# Mutating a helical minibinder against Csm2

The target is the CRISPR system Cms protein Csm2 from Pectinatus: MAQSILDEAKQFFDKAMEMRKDRPIPALNTSKLRNFLNEVVTISNRVESLKAKRIQDNDDSNDLPQDLQNLVDFLDVKLMYQVGREENKWPRPLKKFYEAGNMAERINSAKQGIREYKRFADLMEAVVALHKYHGGSDK

The starting binder has 84 residues: MLEKFEKIMDKMQIELGELKKKGDEKKFDEKAKELKSEIPDFPDYLINIFDFFVKQIKKNSPEYLEEVYNRLKEFLEEIKKDEQ

The predicted pose of the binder on its target:
């Protein structure tokens, strides 16, 4: 059945978070993801507003309207931009985050509906929390 | 390179925007291809941005294009800040 958010975030972290060789902390600096993560929250706020309005109207639709789907697609572009700017020098923690984390497929799934987006946003929050817990930098 | 990229994105907004409003999909696709050919050696991450916004203009109804353009403008400012 469905995996818990925390369990999925731990699996994501183990698979996709490059760790430094010299210390047991993430090599990824989340400052590189700041604009992406801010947009995840912005979309979440709009999705919550949409859900609240639909509940008020007795509408149980899970559909995301076109404009929200477009914003979710934009998340993938923001990530690919940051991955592409990462220098071709090993290690490449953003590339690992994106590719081993299967972010293109996760973002495409997130655009399929309100519930799908909320799970994606919760996953990102949990991954960021694990990053901080393990001593990761955001500067 | 960013100056040329910005010029091409500005052309895309104006020229593809007008073709989208006219509903001329064939000329839209031809112009998009022409504009893309002006940046053939740009890094993939910039080409991906171009391709993304072409798709956004193409698939959105004209009443949503202003929001698409605002997102493009904001993203270009983020890119400029990052590349300084």

All structures and changes in binding described here come from computation, not experiment.

## The site

The binder lays helices 3 and 4 against a helical face of Csm2. There, target F74, V77 and Y81 form a nonpolar patch, bordered by polar residues including N70, D73, K78 and R85.

Binder F52 and F75 cover this patch, while Y45 rests against target Y81, G84 and R85. Binder K59, E78 and E83 form salt bridges with target D73, K78 and R85, respectively.

Each step mutates the incumbent, the best binder so far, and is judged against it.

## Step 1: P40K/Q56M

P40K/Q56M appears to boost predicted binding. Binder position 40 lies in a loop, with no lasting target contact before or after. On helix 3, M56 rests against target N70, as the glutamine did. Methionine may be easier to bury because it has no amide needing hydrogen bonds, but neither mutation is tested alone. The pair is carried forward.

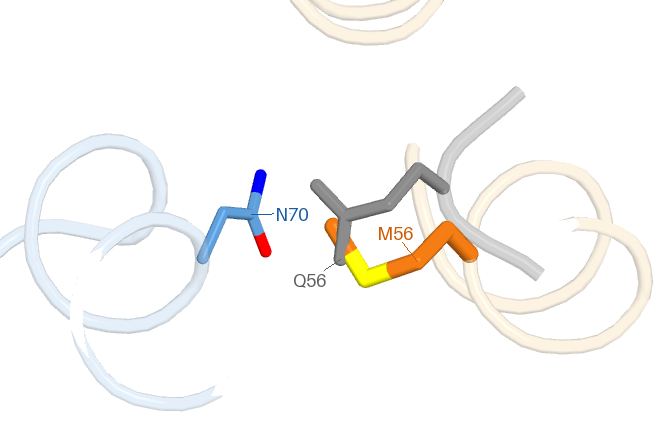
Q56M beside target N70, with the old side chain in gray, the new one in orange and the target in blue. The close-ups each come from a single predicted structure, whose polar contacts are dashed; the text goes by what most predictions agree on, which may be fewer bonds.

## Step 2: N60V/E83D

N60V/E83D is expected to weaken binding. The binder's loop residue N60 hydrogen-bonds to target N70, whereas valine, with no polar side-chain atoms, only grazes it. On helix 4, the shorter D83 keeps the salt bridge to target R85. The lost hydrogen bond is a plausible cause, though binder R71 also leaves target F74. The incumbent stays.

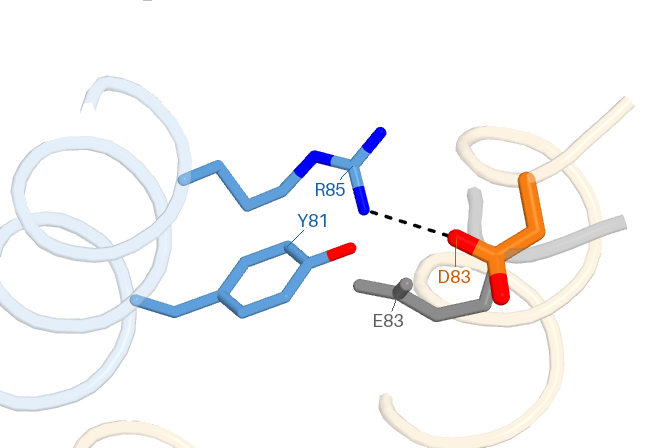
E83D with target Y81 and R85.

## Step 3: M56F/Y64F/R71K

With M56F/Y64F/R71K present, the binder's hold is predicted to loosen sharply. In the incumbent, M56 meets target N70 and, on helix 4, Y64 meets target Q66. Binder R71 pairs with target E39 while lying against target L71 and F74. The variant cannot be placed reliably, so there are no new contacts to explain the loss. It is dropped.

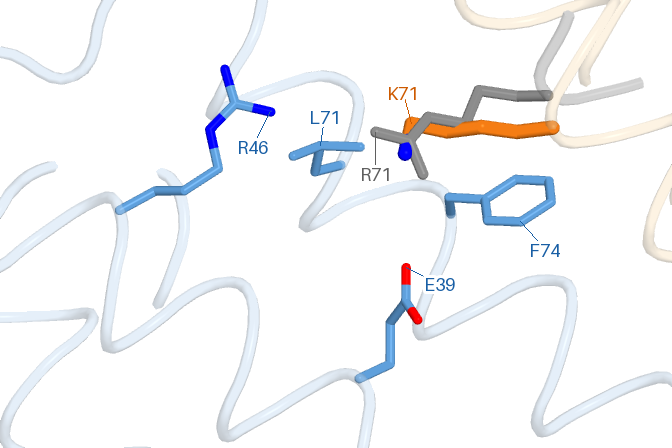
R71K laid onto the incumbent's pose, with target E39, R46, L71 and F74.

## Step 4: M9I/Q13F/L76I

In the modelling, M9I/Q13F/L76I appears to strengthen binding. Binder positions 9 and 13 on helix 1, and 76 on helix 4, make no persistent target contact in either version.

Elsewhere, binder V68 and L72 gain contact with target F74, and binder N48 with target M80. Binder Y45, I49 and F53 lose contact with target G84, Y81 and F74, respectively. The mutations may act indirectly, by changing how the helices sit together. This variant becomes the incumbent.

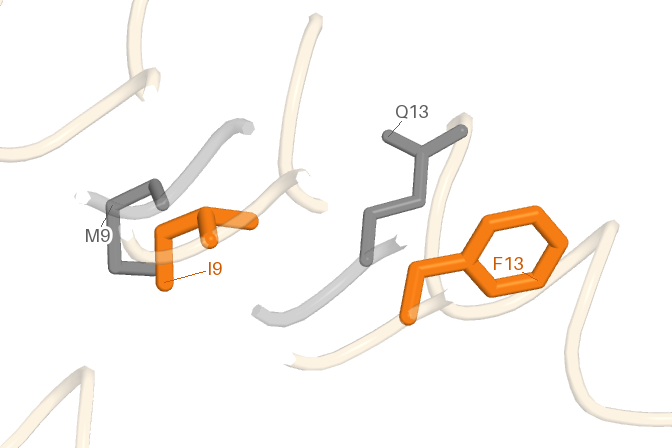
M9I and Q13F, with no target residue near enough to draw.

## Step 5: N48R/F52L/V68L

N48R/F52L/V68L is expected to weaken binding greatly. On helix 3, F52 covers target D73, F74 and V77; the smaller leucine instead meets target D76, V77 and M80. Binder R48 only brushes target M80, which the asparagine sat against, and L68 loses valine's contact with target F74. Uncovering that aromatic ring may account for much of the loss. None of these mutations is kept.

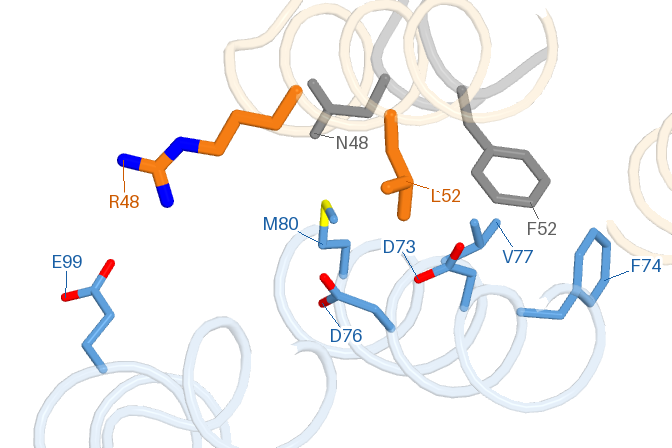
F52L and N48R with target D73, F74, D76, V77, M80 and E99.

## Step 6: Y45G/L72V/F75S

With Y45G/L72V/F75S, the modelled hold becomes far looser. Beforehand, binder Y45 and F75 both lean on target Y81, and binder L72 on target F74. No dependable arrangement emerges for the variant. Every replacement removes nonpolar bulk, and glycine may also destabilize helix 3, so several causes are plausible. The incumbent stands.

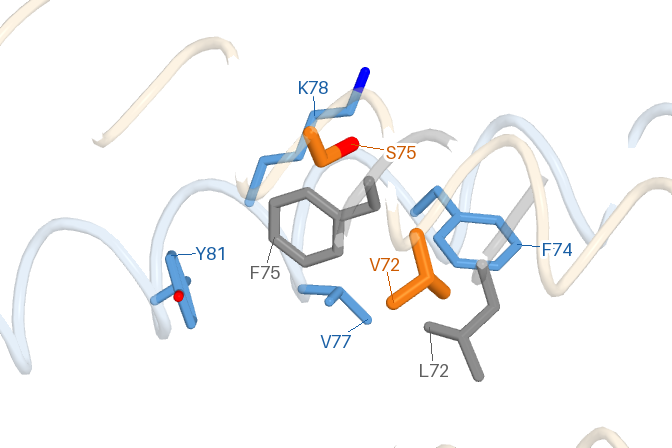
F75S and L72V with target F74, V77, K78 and Y81.

## Step 7: I49W/F52L/N60L

I49W/F52L/N60L appears to compromise predicted binding severely. On helix 3, W49 presses against target V77 and hydrogen-bonds to its backbone, where isoleucine hardly reached. However, binder L52 loses target D73 and F74, and binder L60 trades the hydrogen bond to target N70 for contact with target D67.

The binder also shifts, taking Y45 off target Y81. The new contacts apparently fail to repay those lost, and the variant is discarded.

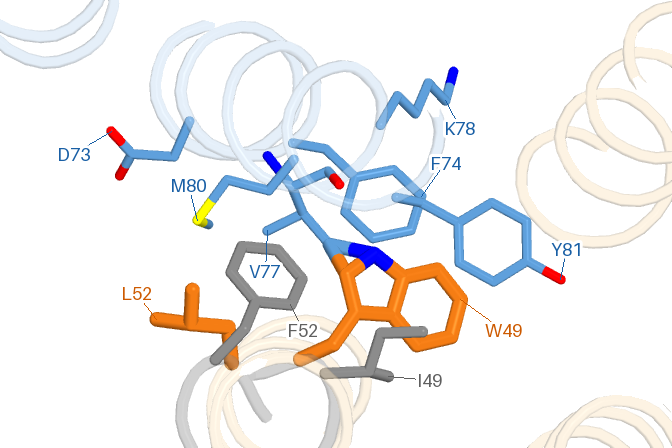
F52L and I49W with target D73, F74, V77 and Y81.

## Step 8: V68L/L72F/F75M

V68L/L72F/F75M is expected to leave binding about as it is. Binder positions 68 and 72 still touch target F74. Binder M75 keeps phenylalanine's contacts with target K78 and Y81 and also reaches target F74. Although the binder shifts, this face of helix 4 seems to tolerate exchanges among sizeable nonpolar side chains. With no clear gain, the incumbent remains.

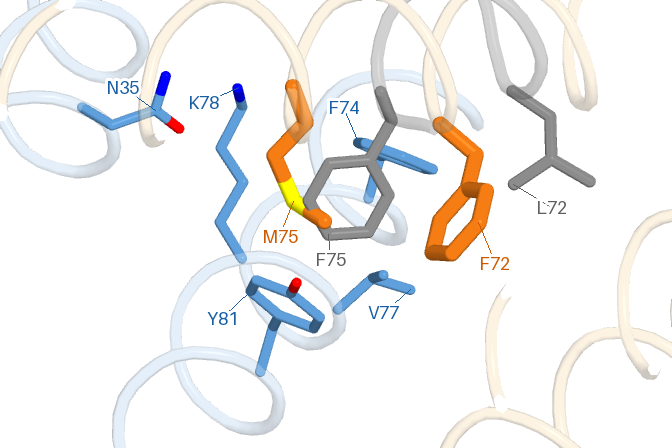
F75M and L72F with target F74, V77, K78 and Y81.

## Step 9: V68I/R71K

Once V68I/R71K is present, the hold is predicted to loosen greatly. Binder K71 forms a salt bridge to target E39 and stays against target L71, but binder positions 68, 71 and 72 all lose target F74. Both substitutions are chemically mild, so the loss may reflect how helix 4 settles in this particular sequence more than either side chain's nature. The pair is not kept.

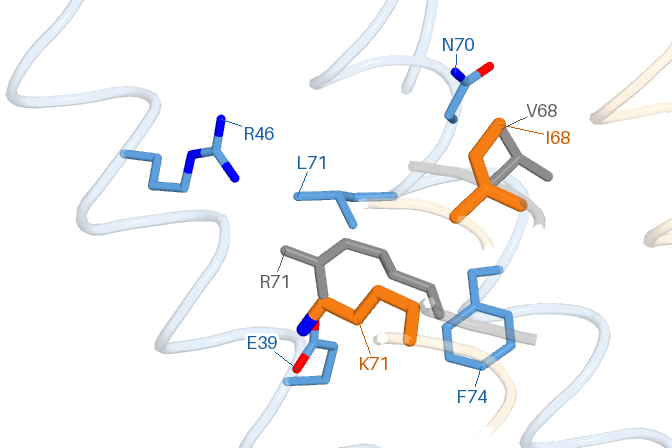
R71K and V68I with target E39, R46, N70, L71 and F74.

## Step 10: M56Y/Y64E/F75R

By the calculations, M56Y/Y64E/F75R appears to damage binding badly. The incumbent's M56 and Y64 touch target N70 and Q66, respectively, and its F75 lies against target K78 and Y81. Arginine would bring positive charge beside that lysine in place of a nonpolar ring. This is only a possible cause, since the variant's placement is uncertain. The incumbent is unchanged.

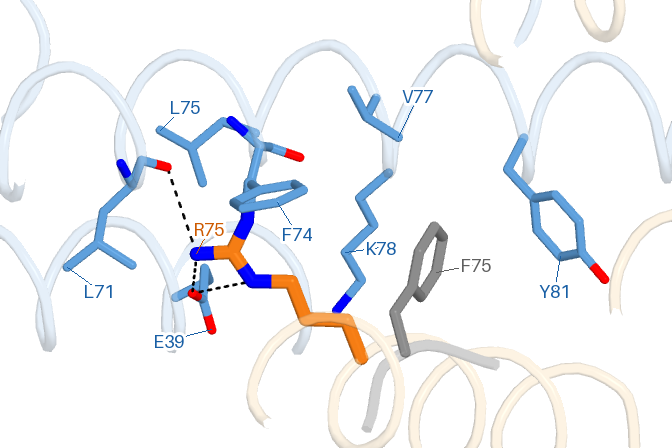
F75R with target E39, F74, V77, K78 and Y81.

## Step 11: K59H/F75L/E78R

K59H/F75L/E78R is expected to make binding much weaker. On helix 3, H59 loses lysine's salt bridge to target D73. Binder L75 only skims target V77 and Y81. Binder position 78, previously in light contact with target N35, now puts a positive charge near target K78. Poorer packing and poorer charge matching probably add together, and the variant is set aside.

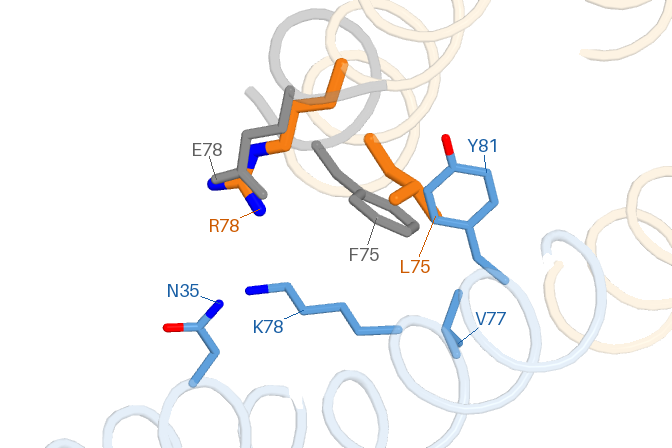
F75L and E78R with target N35, V77, K78 and Y81.

## Step 12: M12A/V68I/L72M

With M12A/V68I/L72M in place, the hold is predicted to tighten. Binder I68 keeps target F74 and extends to target N70, while flexible M72 stays on the same ring. Position 12, on helix 1, has no stable target contact either way. Binder Y45, I49 and M56 gain target G84, Y81 and D73, respectively.

V68I also featured in the large loss at step 9, which suggests that the accompanying residues matter. All three mutations enter the incumbent, with the credit undivided.

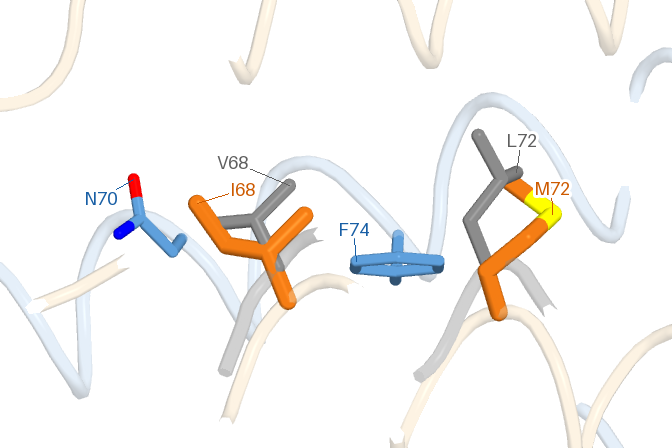
V68I and L72M with target N70 and F74.

## Step 13: F50Y/R71K

F50Y/R71K appears roughly neutral for predicted binding. Neither residue at position 50, on helix 3, steadily engages the target. Binder K71 reproduces arginine's salt bridge to target E39 and its packing against target L71 and F74. Unlike in step 9, lysine keeps that ring covered, which may explain why it is tolerated. The incumbent is retained.

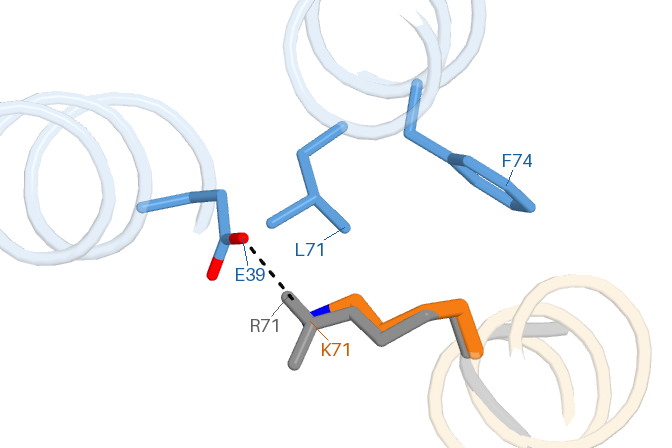
R71K with target E39, L71 and F74.

## Step 14: M56R/F75D

M56R/F75D is expected to reduce binding. Both new residues form salt bridges, R56 with target D73 and D75 with target K78. Yet position 56 gives up target N70 and F74 and sits near the like charge of target K111, while position 75 loses target Y81. Binder K59 also loses its own bridge to target D73. The new charge pairs seem a poor trade for this, and the incumbent stays.

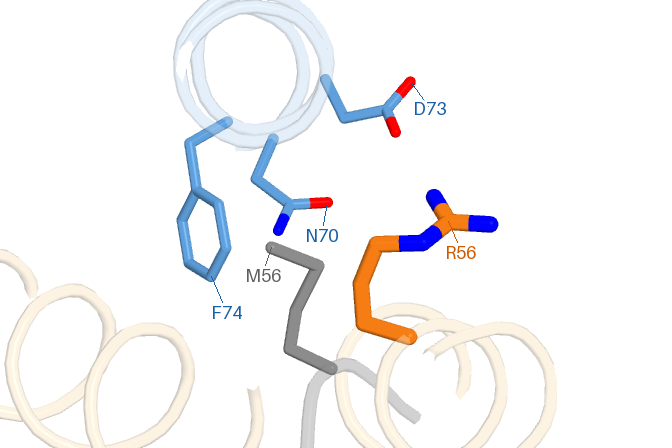
M56R with target N70, D73 and F74.

## Step 15: F52L/M56E/D82Q

Given F52L/M56E/D82Q, the computed hold loosens drastically. In the incumbent, F52 and M56 both touch target D73 and F74, and D82 on helix 4 hydrogen-bonds to target Y81 and Q82. The variant has no trustworthy placement. Losing the ring, setting glutamate near target D73 and disturbing the hydrogen bonds could each contribute. It is dropped.

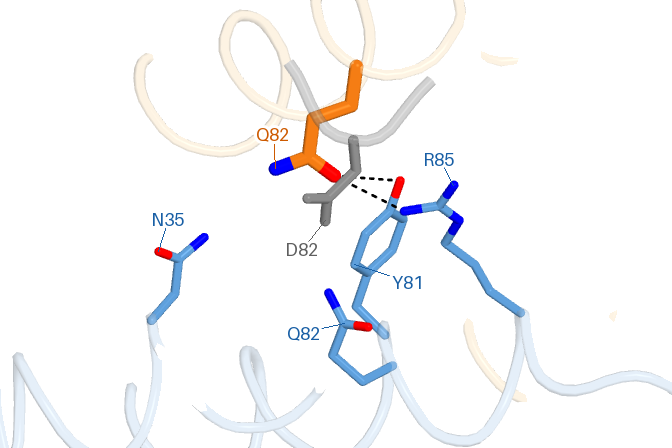
Binder D82Q with target N35, Y81, Q82 and R85.

## Step 16: Y45W/F52M/I79L

Y45W/F52M/I79L appears to undermine predicted binding severely. Binder W45 keeps target Y81 and G84 but loses target R85, and L79 on helix 4 touches target Y81 as isoleucine did. Binder M52 exchanges target F74 for target D76, and binder I68 also leaves that ring. Reduced cover of target F74 is again a plausible cause. The incumbent stands.

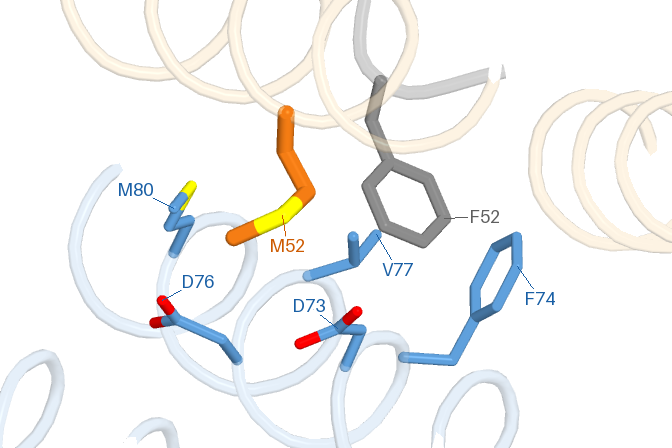
F52M with target D73, F74, D76, V77 and M80.

## The resulting design

The best design is the one from step 12, carrying M9I/M12A/Q13F/P40K/Q56M/V68I/L72M/L76I. It is predicted to bind far better than the start, and its interface is modelled with confidence.

Its sequence is: MLEKFEKIIDKAFIELGELKKKGDEKKFDEKAKELKSEIKDFPDYLINIFDFFVKMIKKNSPEYLEEIYNRMKEFIEEIKKDEQ

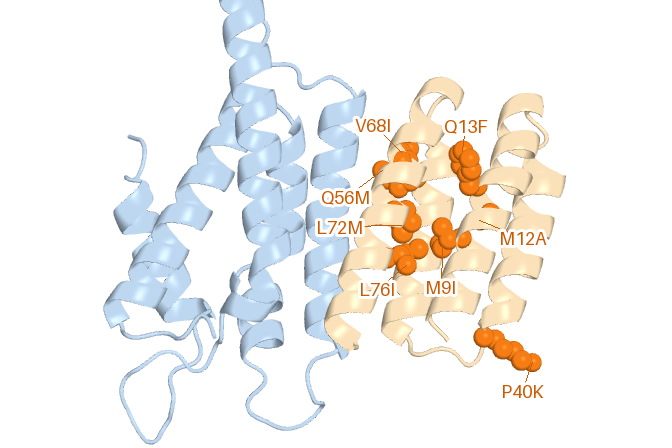
The final complex, with the target in pale blue, the binder in pale orange and side chains that differ from the start as orange spheres.

## What Csm2 wants from a binder

The predictions favor broad nonpolar cover of target F74, V77 and Y81, though every step combines mutations, so individual preferences are inferences. Binder position 52 seems to need phenylalanine, as every variant with leucine or methionine there fares far worse. Position 75 suits phenylalanine, with methionine tolerated in one combination. Binder M56, I68 and M72 complete the cover of target F74, while binder Y45, I49 and I79 surround target Y81.

At the rim, the predictions favor matched polar partners. Binder K59, R71, E78 and E83 pair with target D73, E39, K78 and R85, respectively, and lysine can serve at binder position 71 in some settings. Binder N60 hydrogen-bonds to target N70, and binder D82 to target Y81 and Q82.

They disfavor small or charged residues at binder position 75, charge at 56, nonpolar replacements at 60 and a positive side chain facing target K78. Even conservative mutations deserve caution when the modelled result leaves target F74 less covered.